User: What is the target?

Expert: A pentatricopeptide repeat protein from a flowering plant. The site is a largely helical surface, and the binder is a nanobody.

User: Here are the sequences.

Target: MYESLIRCCEESELLAEASHIFTEMRFCGVEPSECVLKCMISVYCKMGFPETAHCLINQAESKGFLLNNHVVYVDVIAAYGKVKLWQKAESVVRNVRQRSNVDRKIWNALIQAYAASGCYE

Starting nanobody: QVQLVESGGGLVQAGGSLKVSCAASGRTSNIYDMAWFRQAPGKEREFVSGIDREGYAYYADSVKGRFTISRDNTKNTVSLQMDSLKPEDTAVYYCAATYGPAFEIYLDRSYDYWGQGTQVTVSS

How do they meet?

Expert: Numbering each chain sequentially, with no antibody scheme, the nanobody's CDR2 lies along the target helix running from Ala16 to Phe27. CDR3 spans that helix and the target's Thr52 to Gln59, while CDR1 touches the target's Met47 and Phe49. Every structure and binding effect here is computed, not measured.

User: The best design so far is always the parent. Is arginine 53 to proline with tyrosine 58 to arginine an upgrade or a downgrade?

Expert: A large predicted downgrade. In CDR2, Tyr58 lies across the target's His20, Thr23, Glu24 and Phe27. Arginine forms a salt bridge with Glu24 but loses the contacts with His20's side chain, so charge may be a poor substitute for the ring. Pro53, which gives up a faint touch on the target's Phe49, could also distort the loop.

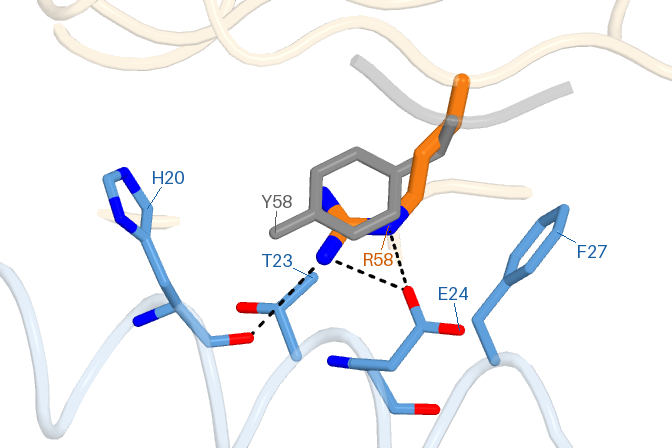
Tyrosine 58 to arginine beside His20, Thr23, Glu24 and Phe27, with the old side chain gray, the new orange and target residues blue. Dashes in these pictures mark polar contacts in a single prediction; the text counts only contacts that most of the models share.

User: After tyrosine 99 to tryptophan and glycine 100 to tyrosine, does it bind more or less avidly?

Expert: Far less avidly, the predictions suggest. Neither residue at 99 holds the target, and Tyr100 reaches the target's Phe49 and Glu51, where glycine only grazes Phe49. Contacts don't explain the drop; CDR3 may need glycine's flexibility.

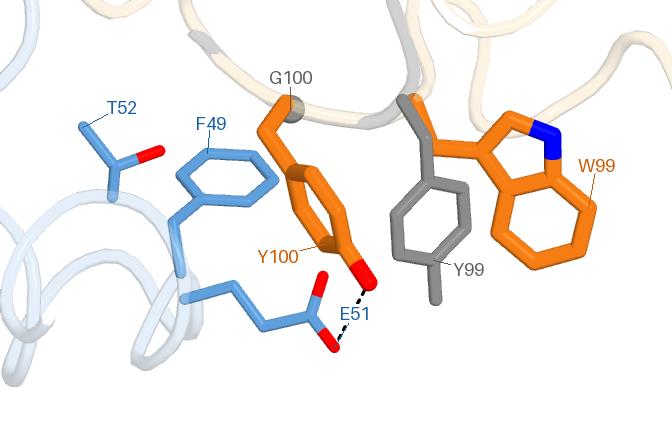
Glycine 100 to tyrosine and tyrosine 99 to tryptophan, with the target's Phe49, Glu51 and Thr52.

User: Would tyrosine 56 to phenylalanine with phenylalanine 103 to histidine outcompete the parent?

Expert: No, it is predicted to lose badly, with no reliable docking. In the parent, Tyr56 rests on the target's His20, and Phe103 on its Cys55, Leu56 and Gln59. Polar histidine may suit that mostly greasy patch poorly, though the edits aren't separated.

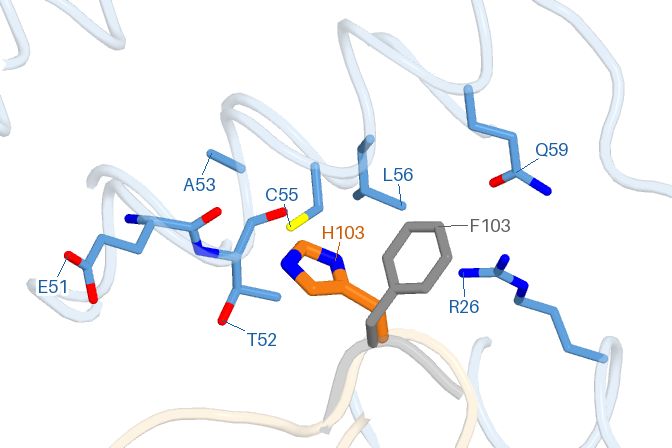
Phenylalanine 103 to histidine, laid onto the parent's pose, near the target's Arg26, Cys55, Leu56 and Gln59.

User: Is glutamate 54 to phenylalanine with tyrosine 111 to tryptophan an upgrade or a downgrade?

Expert: A predicted upgrade, and the new parent. Both residues at 54 touch the target's Ala16, whose methyl group plausibly prefers a ring to a charge. Position 111 has no stable contact either way, but may contribute indirectly. Phe103 also shifts toward the target's Phe22 and Thr52, away from Gln59.

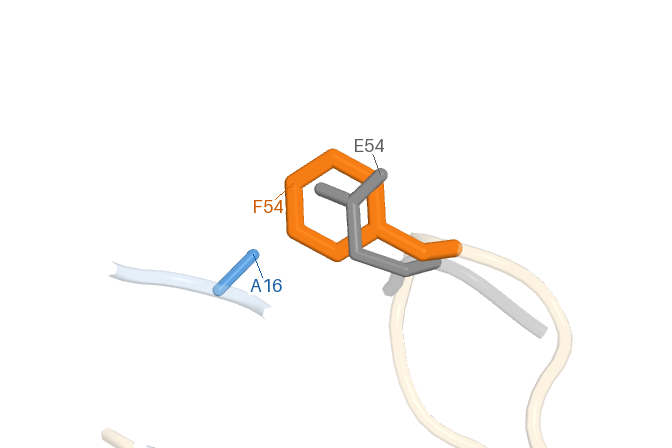
Glutamate 54 to phenylalanine beside the target's Ala16.

User: With phenylalanine 54 to methionine and phenylalanine 103 to tyrosine, is binding more or less avid?

Expert: Apparently neither; predicted binding looks about unchanged, so the parent stays. Methionine keeps a nonpolar contact with the target's Ala16. Tyr103 leaves the target's Cys55 but reaches Tyr44 and hydrogen-bonds to Gln59, perhaps an even trade.

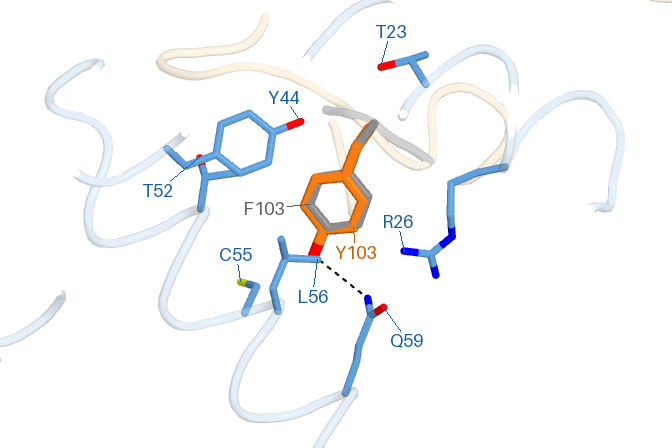
Phenylalanine 103 to tyrosine among the target's Arg26, Tyr44, Cys55 and Gln59.

User: Would phenylalanine 54 to tryptophan with tyrosine 56 to arginine beat the parent?

Expert: No, it is expected to lose. Trp54 touches the target's His20 as well as Ala16, and Arg56 still meets His20, but Pro101 slips off the target's Thr52. An aromatic ring at 56 may suit histidine better than a flexible cation.

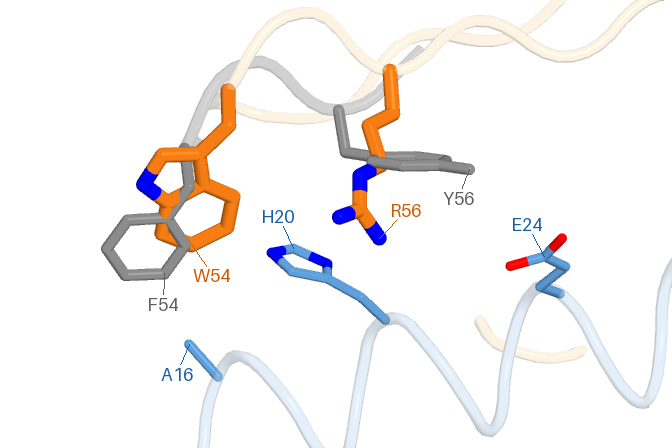
Tyrosine 56 to arginine and phenylalanine 54 to tryptophan, with the target's Ala16, His20 and Glu24.

User: Upgrade or downgrade for tyrosine 56 to asparagine with phenylalanine 103 to tyrosine?

Expert: A predicted downgrade. Asn56 gains a hydrogen bond to the target's His20, but Tyr58 loses its bond to that residue's backbone. Tyr103 drops the target's Phe22, Thr52 and Leu56. Since Tyr103 is tolerated alongside Met54, suspicion leans toward losing the ring at 56.

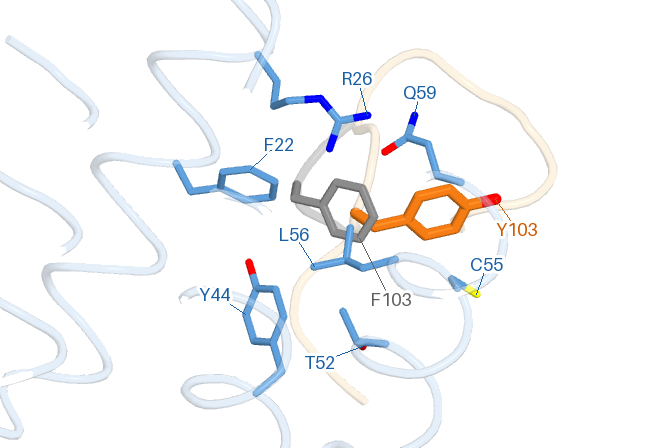
Phenylalanine 103 to tyrosine near the target's Phe22, Arg26, Thr52, Cys55 and Leu56.

User: After alanine 102 to proline and tryptophan 111 back to tyrosine, does it bind more or less avidly?

Expert: Much less avidly, by prediction. Neither position holds the target before or after, yet Tyr58, Phe103 and Glu104 lose side-chain contact with the target's Phe27, Phe22 and Arg26, respectively. Proline may bend CDR3 unfavorably, or Trp111 may support it.

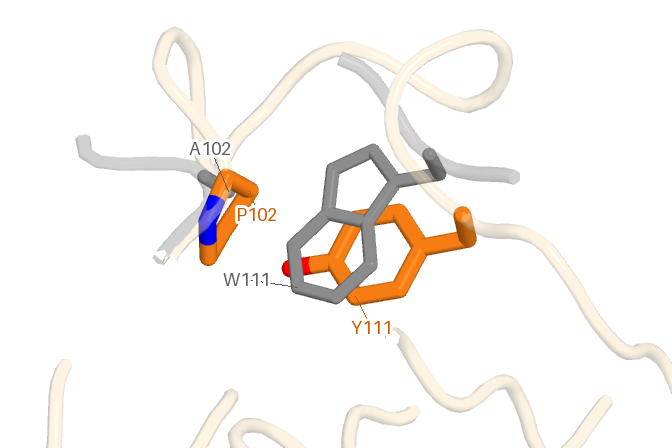
Alanine 102 to proline and tryptophan 111 to tyrosine, with no target residue near enough to draw.

User: Would tyrosine 56 to tryptophan with threonine 98 to arginine outcompete the parent?

Expert: Yes, it is predicted to, and it becomes the parent. Trp56 keeps a ring against the target's His20. In CDR3, long Arg98 hydrogen-bonds to the target's Thr52, where threonine has no lasting contact. Pro101 regains a backbone bond to Thr52, and Phe103 again meets the target's Gln59. Either edit could be responsible.

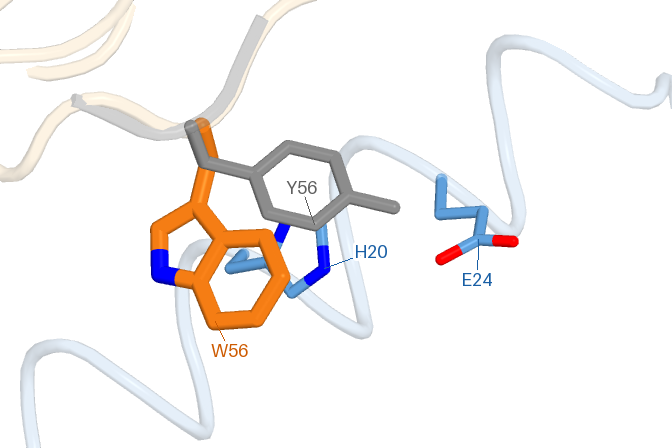
Tyrosine 56 to tryptophan beside the target's His20 and Glu24.

User: Is asparagine 30 to serine with phenylalanine 103 to tyrosine an upgrade or a downgrade?

Expert: A downgrade, as modelled. CDR1's position 30 only brushes the target's Phe49 either way. Tyr103 keeps the target's Phe22, Thr52 and Leu56 but loses Arg26, Cys55 and Gln59. Its hydroxyl may be awkward without the Gln59 bond seen earlier.

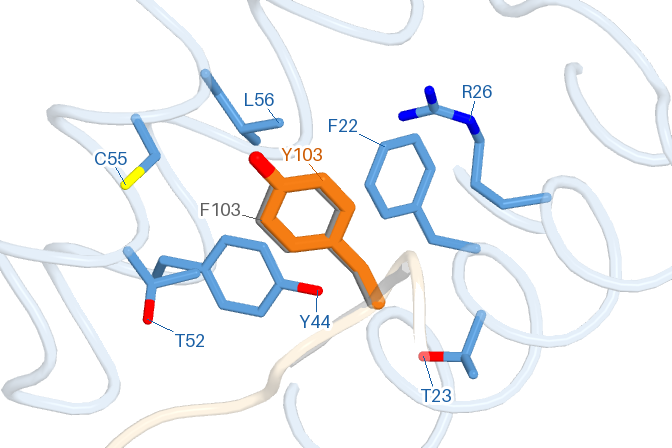
Phenylalanine 103 to tyrosine with the target's Phe22, Arg26, Thr52, Cys55 and Leu56.

User: With aspartate 52 to valine and proline 101 to phenylalanine, is binding more or less avid?

Expert: Predicted binding is far weaker, and no dependable arrangement emerges. The parent's Asp52 just skims the target's His20, while Pro101 nestles against its Tyr44 and Phe49. Phenylalanine may be too bulky there, or valine may unsettle CDR2.

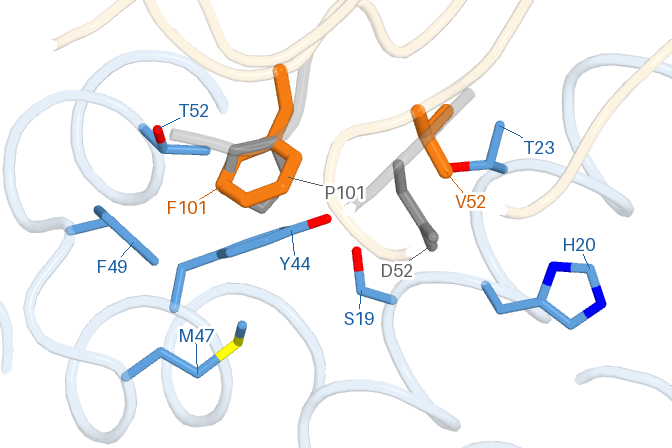
Proline 101 to phenylalanine and aspartate 52 to valine, near the target's His20, Tyr44, Phe49 and Thr52.

User: Would proline 101 to leucine with phenylalanine 103 to alanine beat the parent?

Expert: No, it is expected to lose heavily, and its placement is uncertain. Alanine probably cannot fill Phe103's broad seat among the target's Phe22, Arg26, Cys55 and Leu56. Leucine may also fit proline's niche poorly.

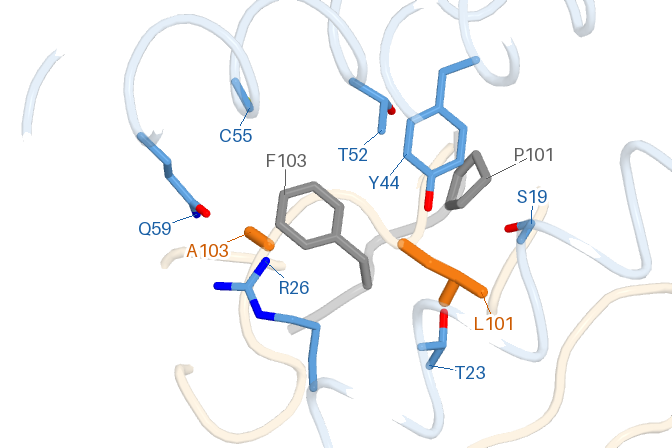
Phenylalanine 103 to alanine and proline 101 to leucine, laid onto the parent's pose, near the target's Arg26, Tyr44, Thr52 and Cys55.

User: Upgrade or downgrade for tryptophan 56 back to tyrosine with proline 101 to asparagine?

Expert: A predicted upgrade, carried forward as the parent. The nanobody shifts. Asn101 abandons proline's niche and only grazes the target's Cys55, while Tyr56 covers the target's Ala16 as well as His20. Phe54 gains the target's Ser19 and Met47, and Arg53 its Phe49, though Tyr32 lets go. Tyr99 and Ala102 now hydrogen-bond to the target. Removing proline may let CDR3 resettle, but neither edit is isolated.

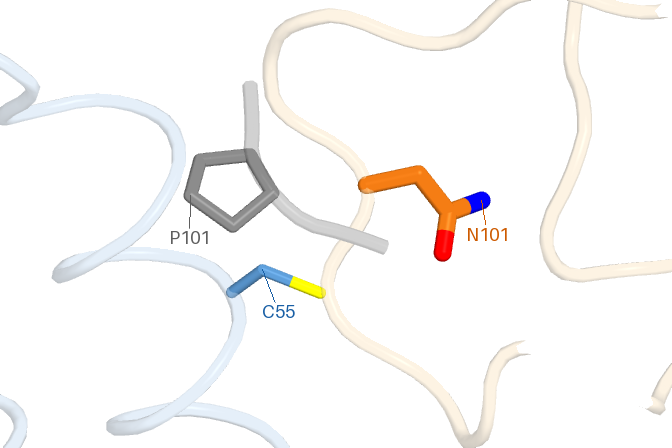
Proline 101 to asparagine near the target's Cys55, with the old binder laid onto the new pose.

User: After tyrosine 99 to histidine and glutamate 104 to methionine, does it bind more or less avidly?

Expert: Less avidly, the predictions indicate. His99 keeps tyrosine's hydrogen bond to the target's Glu51 but loses the backbone bond to Thr52. Met104 still touches the target's Arg26 and escapes the like charge of Glu31, but forfeits the Arg26 salt bridge. The lost bonds may outweigh that relief.

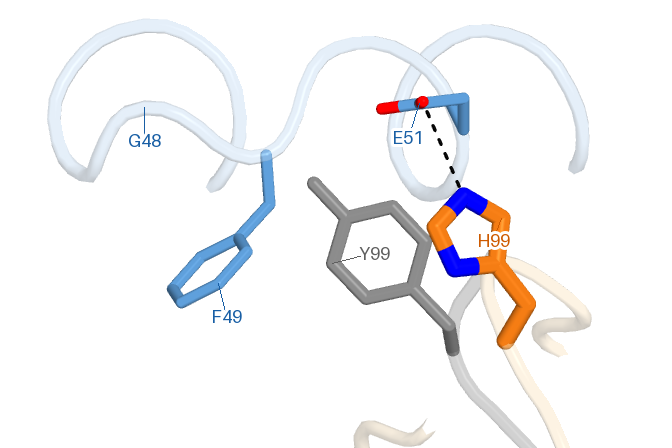
Tyrosine 99 to histidine beside the target's Gly48, Phe49 and Glu51.

User: Would alanine 102 to glycine with isoleucine 105 to leucine outcompete the parent?

Expert: No, it is predicted to fall far behind. Gly102 keeps the backbone bonds to the target's Arg26 and Gln59 but lacks the methyl that meets Cys55 and Leu56. Leu105 retains the target's Thr23 but loses Phe27, and Tyr99's bond to the target's Glu51 disappears. Close shape matching seems to matter here.

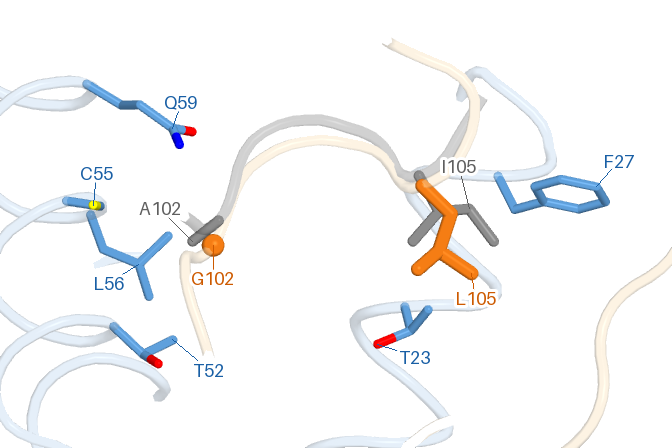
Alanine 102 to glycine and isoleucine 105 to leucine, with the target's Thr23, Phe27, Cys55 and Leu56.

User: Is alanine 102 to serine with phenylalanine 103 to leucine an upgrade or a downgrade?

Expert: A large predicted downgrade. Polar Ser102 loses the target's Cys55 and Leu56, plus the backbone bond to Gln59. Leu103 keeps Gln59 but leaves Cys55, and Tyr99 again loses its bond to the target's Glu51. Uncovering the nonpolar patch is a plausible cause.

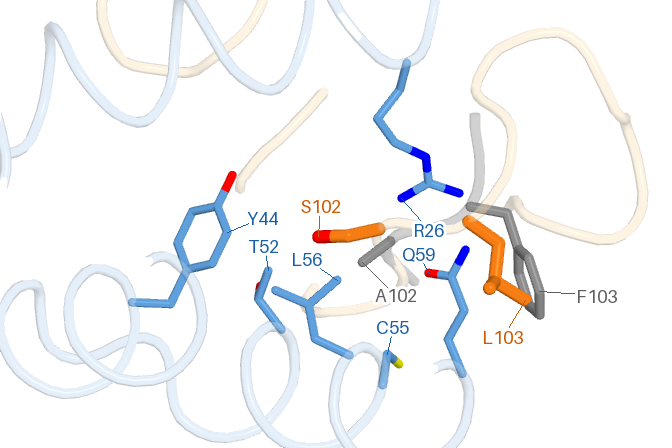
Alanine 102 to serine and phenylalanine 103 to leucine, near the target's Arg26, Cys55, Leu56 and Gln59.

User: Which design is best overall?

Expert: The one carrying Phe54, Arg98, Asn101 and Trp111. It has a confidently modelled interface and far better predicted binding than the start.

Its sequence: QVQLVESGGGLVQAGGSLKVSCAASGRTSNIYDMAWFRQAPGKEREFVSGIDRFGYAYYADSVKGRFTISRDNTKNTVSLQMDSLKPEDTAVYYCAARYGNAFEIYLDRSWDYWGQGTQVTVSS

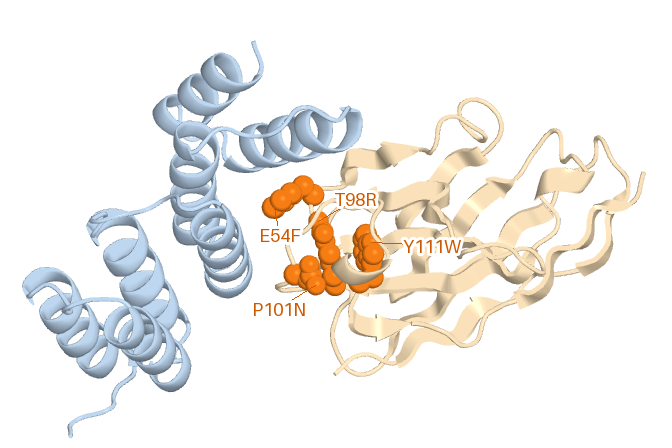
The whole final complex, target pale blue and binder pale orange, with side chains that differ from the start as orange spheres.

User: What does this target want from a binder?

Expert: Edits come in pairs, so single-position preferences are inferences. In CDR2, the predictions favor a nonpolar residue at 54 over the target's Ala16, an aromatic at 56 against its His20, and Tyr58 across its His20, Thr23 and Phe27. The binder's Phe47, Ile105 and Tyr106 also surround that Phe27.

In CDR3, they favor Tyr99 bonding to the target's Glu51 and Thr52, Ala102 and Phe103 covering the patch around its Cys55, and Glu104 pairing with its Arg26. Arg98, Asn101 and Trp111 belong to improved designs but end with little or no direct contact.

The predictions disfavor designs that replace the rings at 56 or 58 with charged or small polar residues, put bulky hydrophobic groups at 100 or 101, change Ala102, or shrink Phe103.